User: The target is glutaredoxin from Lactobacillales: MNEKTLYFSSLCPDTVPFKAAMERLGVTAREVDITASMRNLKEFLRLRDNEAVFTPRKEQGMVGVPCLVYGGDYIFEVSDLEERFAN

The starting nanobody, numbered sequentially along its chain, is: EVQLVESGGGLVQPGGSLRLSCAASGRTFSSVFMGWYRQAPGKGRELVAGILVEVGAEGYADSVKGRFTISRDNAKNTLYLQMNSLRPEDTAVYYCAFIALVIEGGEYKLMLYWGQGTLVTVSS

Backbone model:
């Protein structure tokens, strides 16, 4: 069973609608609040700094959360959640 | 816009000390993380030390624990890294970085700002 991991910050308002969409779609994940501990931040930054999918966000100066990781896929937007998990 | 400017780098002998400074200027909506990264030649950037502002937690890379101390001066809006007992493997360009919550186009976004870097060379 593939593990889903949600990287987010409890300090970022964008988290609210993203998590609400996950709940509506029945999508659960291991939750990693990148601003709750240095361990969590390090985990996310290792990913952000090594995965090419983050390049557009890095070029805009964005941290890149919320971000749902599932089976090699990276989902940043509510509309993409709906596209992937509607059913 | 937030600008970060590092200073305090230089050439130092093994066992020596340096203190890096990072002055923040411009607009900051809300800082959530302040930290130091370093990048040695041919290697990726690594987190050296950081402060999570809301929880007040400090963290260090294992390779620098006990030797480096991160601190800040709220009155001067400045982040510091005290580096003691320096080793040749600490040679790198050191960057300060802030994660801030900003409003852009009516939406809140988490932004990561970088300084331009300051070179630290530890060599006999």
């Amino acid at each position: 069973m593939n593990e889903k991991t949600l990287y987010f910050s409890s300090l970022c308002p964008d988290t609210v609608p993203f998590k609400a969409a996950m709940e509506r779609l029945g999508v659960t994940a291991r939750e990693v609040d990148i601003t709750a501990s240095m361990r969590n931040l390090k985990e996310f930054l290792r990913l952000r700094d090594n995965e090419a999918v983050f390049t557009p966000r890095k070029e805009q100066g964005m941290v890149g959360v919320p971000c749902l990781v599932y089976g090699g896929d990276y989902i940043f937007e509510v509309s993409d959640l709906e596209e992937r998990f509607a059913n | 816009e937030v600008q970060l400017v590092e200073s305090g780098g230089g050439l130092v002998q093994p066992g020596g000390s340096l203190r890096l400074s990072c002055a923040a200027s411009g607009r900051t909506f809300s800082s959530v993380f302040m930290g130091w990264y370093r990048q040695a030649p041919g290697k990726g950037r690594e987190l050296v030390a950081g402060i999570l502002v809301e929880v007040g937690a400090e963290g260090y890379a294992d390779s620098v624990k006990g030797r480096f101390t991160i601190s800040r001066d709220n009155a001067k809006n400045t982040l510091y890294l005290q580096m003691n007992s320096l080793r040749p493997e600490d040679t790198a360009v050191y960057y300060c970085a802030f994660i801030a919550l900003v409003i852009e186009g009516g939406e809140y976004k988490l932004m990561l700002y970088w300084g331009q870097g300051t070179l630290v060379t530890v060599s006999s």

Model: All structures and outcomes here are computed, and none is measured by experiment.

User: The first trial is E54P/Y108D/L110F. Nanobody E54, in CDR2, touches target L11. In CDR3, Y108 lies against target P13, while L110 contacts target C12 and V63 and shares a backbone hydrogen bond with V63. What happens?

Model: Predicted affinity decreases, and the starting design remains the parent. The variant has no reliable pose, so the three substitutions cannot be judged separately.

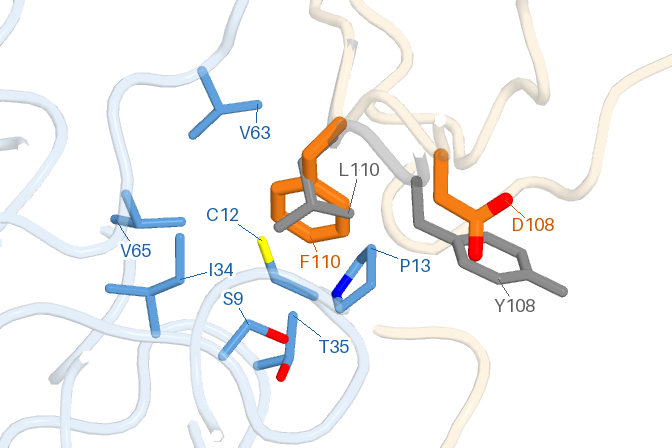
L110F and Y108D near target C12, P13 and V63, with old side chains gray, new ones orange and target residues blue. The close-ups each come from a single predicted structure, whose polar contacts are dashed; only those that persist from model to model count as bonds in the text.

User: What about G50D/L110I/L112I? G50 in CDR2 grazes target M38, L110 sits on target C12 and V63, and L112 in CDR3 makes a backbone hydrogen bond to target G61.

Model: It is far inferior by the score, with no dependable placement. A charge beside the methionine could be costly, as could beta-branched residues where the backbones pair.

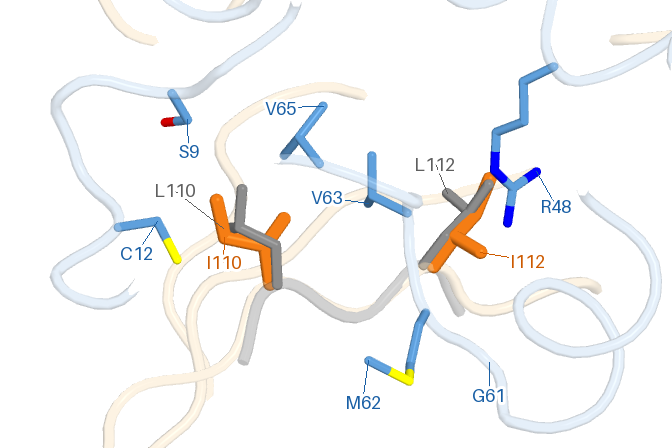
L110I and L112I with target C12, G61 and V63.

User: Next is E54Q/L112M, at the positions that touch target L11 and bond to target G61.

Model: Predicted affinity increases, and this becomes the parent. Q54 still touches L11 and M112 keeps the backbone bond, so the contacts do not explain the gain. Removing a charge beside a leucine may help, but neither substitution is tested alone.

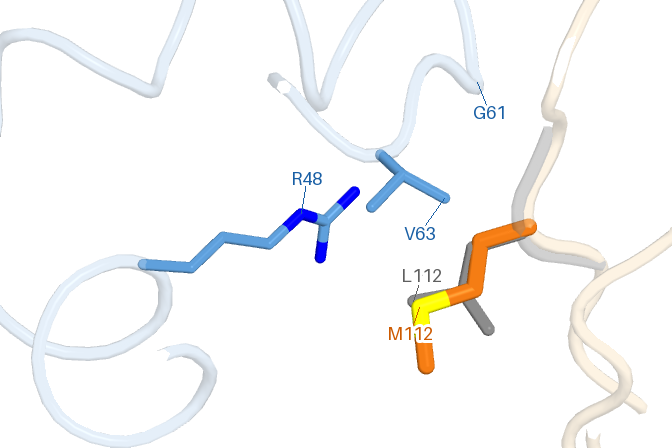
L112M with target R48, G61 and V63.

User: How does L52K/Q54I fare? L52 in CDR2 rests against target T35, S37 and M38, and Q54 against target L11.

Model: Predicted affinity decreases sharply, and the complex cannot be modelled with confidence. Lysine may bring a charge into a patch suited to leucine, though Q54I could also contribute.

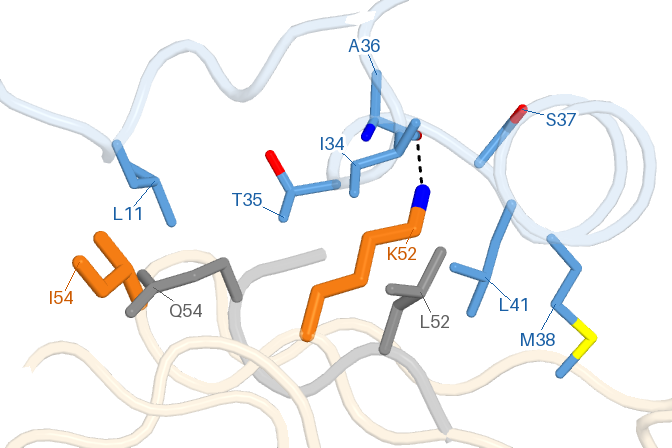
L52K and Q54I with target L11, T35, S37 and M38.

User: And L52G/L101W/Y108T? L52 covers that same patch, L101 in CDR3 brushes target L11 and P13, and Y108 lies on P13.

Model: This variant is far inferior by the score and finds no convincing pose. Glycine removes the side chain that covers the patch and tryptophan adds considerable bulk, but the cause is unresolved.

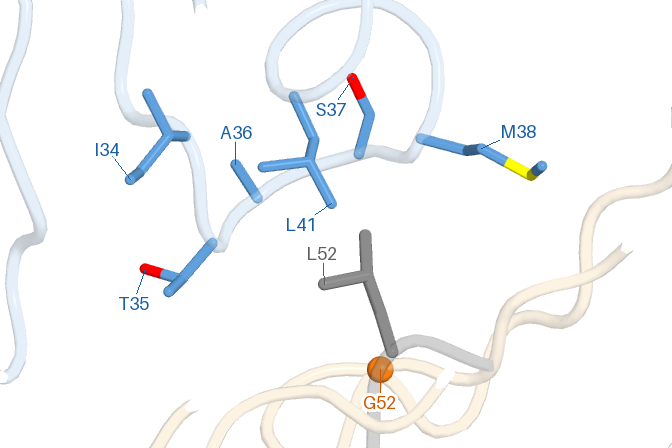
L52G with target T35, S37 and M38.

User: What does Y108P do alone, replacing the tyrosine on target P13?

Model: It increases predicted affinity and joins E54Q/L112M in the parent. P108 still contacts P13, so that contact does not need an aromatic ring. Proline might steady the CDR3 loop, although the contacts themselves offer no explanation.

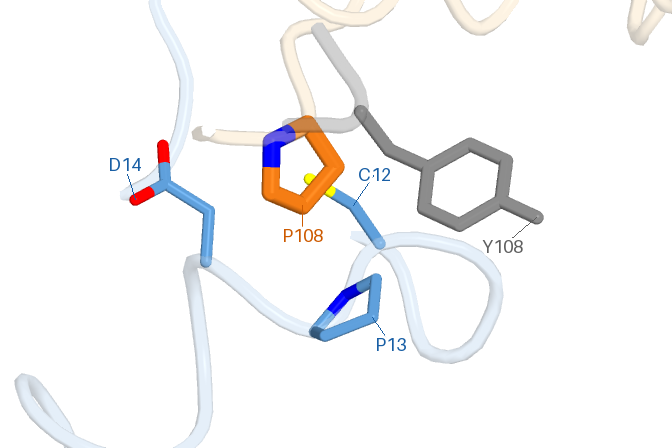
Y108P with target C12, P13 and D14.

User: Then comes L101V. In this parent, L101 only skims target L11.

Model: The result is inferior by the score, so leucine stays. V101 skims L11 too, leaving no clear contact change to blame. Its shorter, beta-branched side chain may fill the space or support the loop less well.

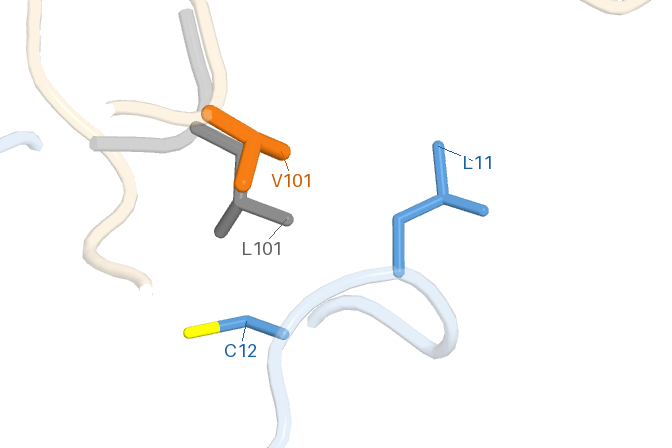
L101V with target L11 and C12.

User: What about P108W/M111T/M112W in CDR3? P108 touches target P13, M111 lies against target G61 and M62, and M112 has the backbone bond to G61.

Model: There is a large decrease in predicted affinity. W108 keeps the P13 contact, and W112 keeps its bond while adding contact with target V63. T111, however, only grazes G61 and V63. Losing the methionine's packing is a plausible cause, though the tryptophans may share responsibility.

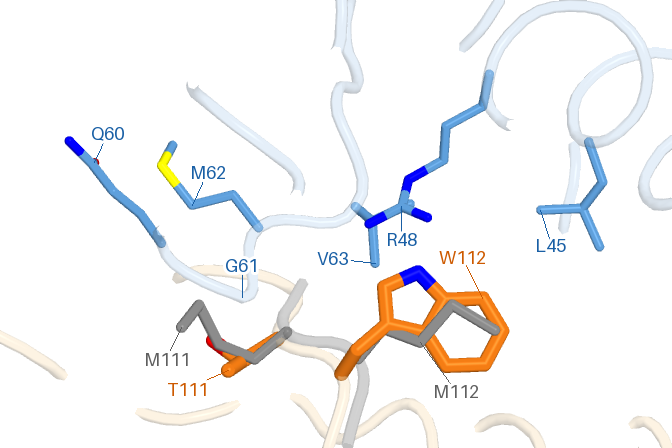
M112W and M111T with target G61, M62 and V63.

User: The next trial is G50V/V55I/P108Y. G50 lightly touches target M38, V55 in CDR2 lightly touches target A36, and P108 meets target P13.

Model: By the score it is far inferior, and its position on the target is uncertain. Restoring tyrosine undoes an earlier gain, but earlier designs dock with Y108. That points toward added bulk at 50 or 55 as a further problem.

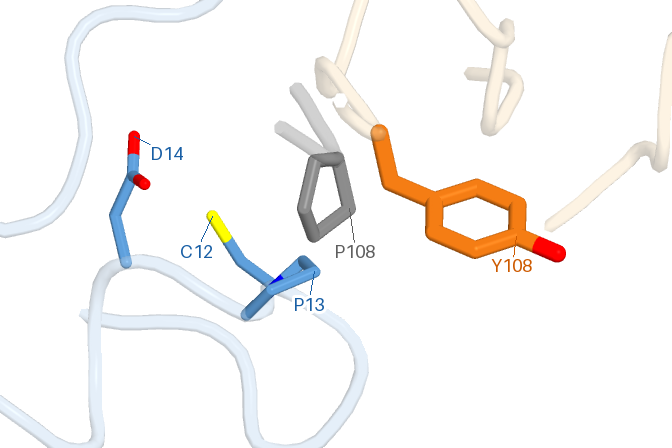
P108Y with target C12, P13 and D14.

User: And P108R by itself, at the same contact with target P13?

Model: Predicted affinity is essentially unchanged, and the parent keeps proline. R108 also lies against P13, probably through the hydrocarbon part of its side chain. Since a flexible residue does about as well, proline's rigidity is evidently not required.

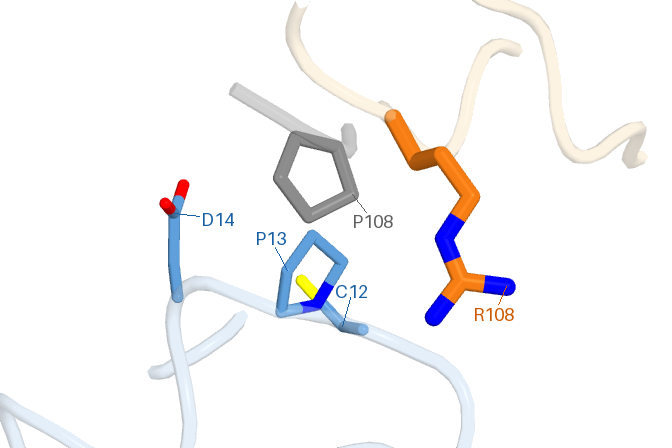
P108R with target C12, P13 and D14.

User: How about G59R/L101I/E107R? G59 in CDR2 grazes target M38, L101 grazes target L11, and E107 in CDR3 sits near target D14, which is also negative.

Model: Predicted affinity decreases, so none is kept. R107 forms a salt bridge with D14, I101 and R59 make fuller contact with L11 and M38, and nanobody M112 reaches target L45. But R59 brings positive charge near target K42, nanobody Y60 loses its backbone hydrogen bond to K42, and L110 loses contact with target C12. These costs appear to outweigh the gains.

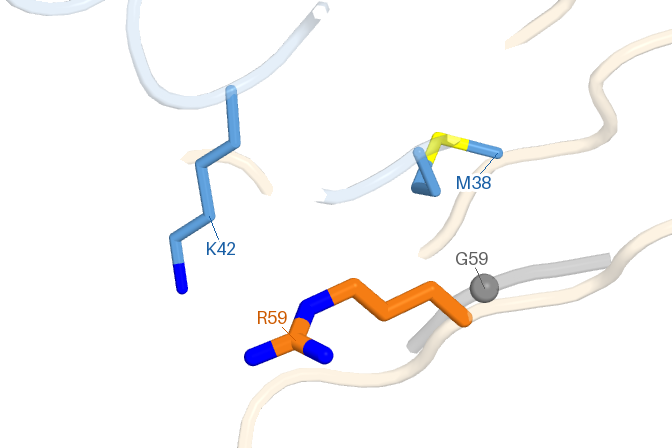
G59R with target M38 and K42.

User: Next is V55L/G59K/L110D. V55 and G59 are in slight contact with target A36 and M38, respectively, and L110 sits on target C12 and V63.

Model: It is far inferior by the score, with no trustworthy pose. Aspartate would put a charge in a largely nonpolar site, and lysine could be repelled by target K42, but neither effect is isolated.

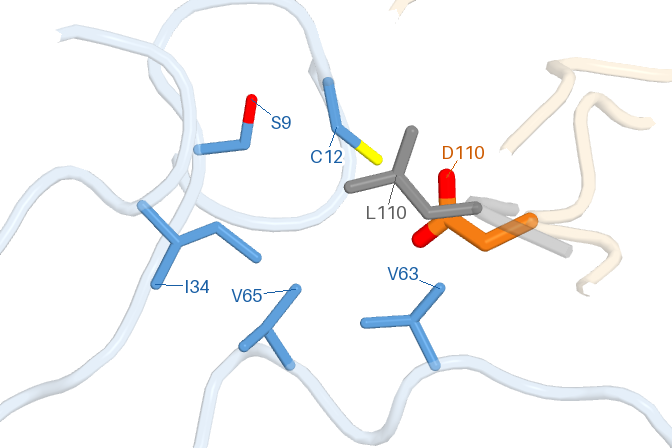
L110D, laid onto the earlier design's pose, with target C12, V63 and V65.

User: What happens with V32A/P108R/L110F? V32 in CDR1 contacts target L11 and T35, P108 contacts target P13, and L110 contacts target C12 and V63.

Model: Predicted affinity increases, and all three pass into the parent. F110 keeps leucine's contacts and the backbone bond to V63, and also reaches target S9, L11 and V65. A32 now only brushes L11 and T35, R108 stays on P13, and nanobody L101 settles against P13.

P108R alone is neutral, so the ring's broader packing is a likely contributor, perhaps with alanine making room. L110F also appears in the inferior first trial, so its company seems to matter.

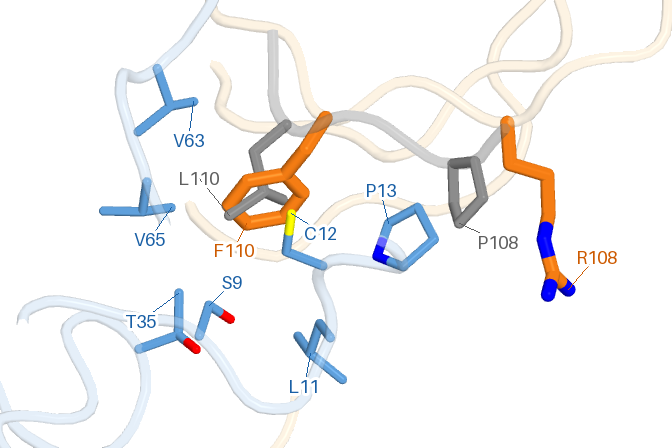
L110F and P108R with target S9, L11, C12, P13, V63 and V65.

User: And M34K? Nanobody M34, in CDR1, has no consistent contact with the target.

Model: The score is about level, and the parent retains methionine. K34 makes no lasting contact either, which probably explains the indifference. This position normally faces the nanobody's core, so lysine could carry a folding cost that an interface prediction misses.

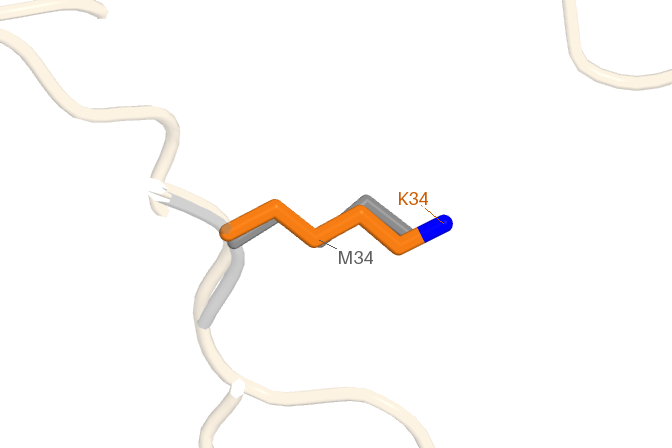
M34K, with no target residue close enough to be drawn.

User: What about Q54W/F110L/M111T? Q54 touches target L11, F110 spans target S9, L11, C12, V63 and V65, and M111 lies on target G61 and M62.

Model: Predicted affinity decreases greatly, and no pose is well supported. Shrinking both CDR3 residues plausibly removes packing, and M111T has now appeared in two large losses. The tryptophan's share is unknown.

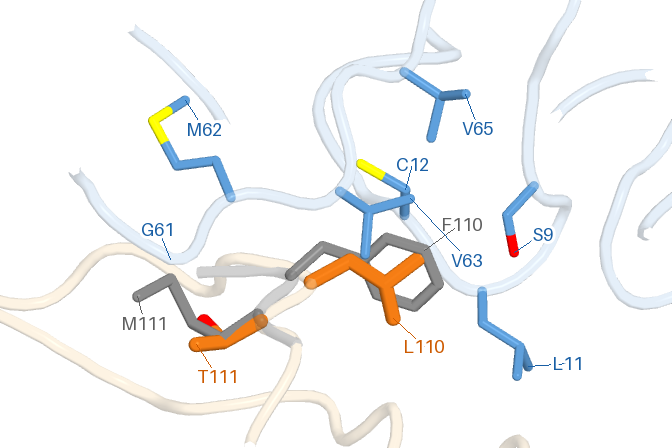
F110L and M111T with target L11, C12, G61, M62 and V63.

User: How does F110V do alone, replacing the ring that spans those target residues?

Model: It is far inferior by the score, and the model no longer places the nanobody confidently. Here the loss belongs to one substitution. Valine is hydrophobic but probably too short to fill the site, and its branching may disturb the backbone pairing with target V63.

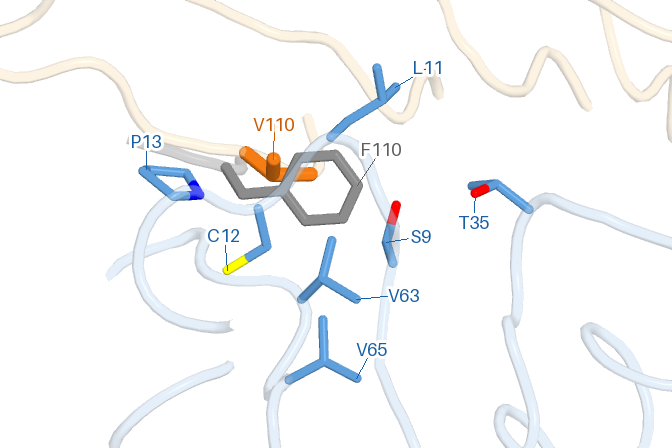
F110V with target S9, L11, C12, V63 and V65.

User: Then there is G50V/L52H/L101W. G50 grazes target M38, L52 rests on target T35, S37 and M38, and L101 now lies against target P13.

Model: A steep decrease in predicted affinity leaves the parent in place, and no reliable pose emerges. Each of these positions has been altered in other large losses, always alongside further substitutions. Crowding or poorer nonpolar packing could be responsible.

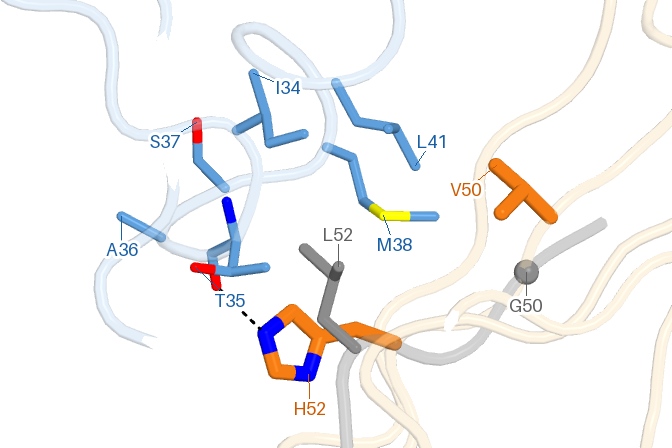
L52H and G50V with target T35, S37 and M38.

User: Which design is best overall?

Model: The one carrying V32A/E54Q/Y108R/L110F/L112M. It is far superior to the start by the score, and its predicted interface is moderately confident. Its sequence is: EVQLVESGGGLVQPGGSLRLSCAASGRTFSSAFMGWYRQAPGKGRELVAGILVQVGAEGYADSVKGRFTISRDNAKNTLYLQMNSLRPEDTAVYYCAFIALVIEGGERKFMMYWGQGTLVTVSS

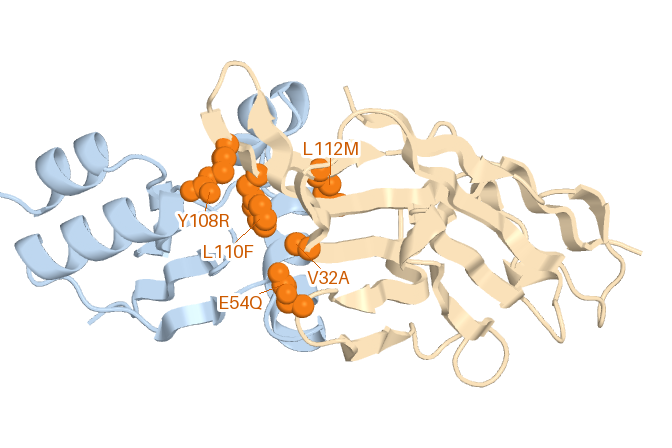
The whole final complex, with the target pale blue, the nanobody pale orange and side chains that differ from the start as orange spheres.

User: What does this target want from a binder?

Model: The predictions favor nonpolar packing around a backbone pairing, in which nanobody positions 110 and 112 bond to target V63 and G61. At 110 they favor a large hydrophobic side chain, best seen as phenylalanine alongside A32 and R108, reaching target S9, L11, C12, V63 and V65. Nearby, the best design has methionine at 111 on target G61 and M62, methionine at 112, and I99 on target V63.

Target P13 is covered by nanobody L101 and position 108, where proline and arginine do similarly well and proline beats tyrosine. Neutral Q54 meets target L11. Nanobody L52 covers target T35, S37 and M38, while F33 on target M38 and L41 and framework L47 on target K42 complete the interface, though those two are never varied.

The clearest things to avoid are valine at 110 and at 101, each inferior on its own. On the weaker evidence of combined substitutions, the predictions also disfavor aspartate or isoleucine at 110, threonine at 111, tryptophan at 101, replacing L52 or G50, and positive charge at 59 near target K42.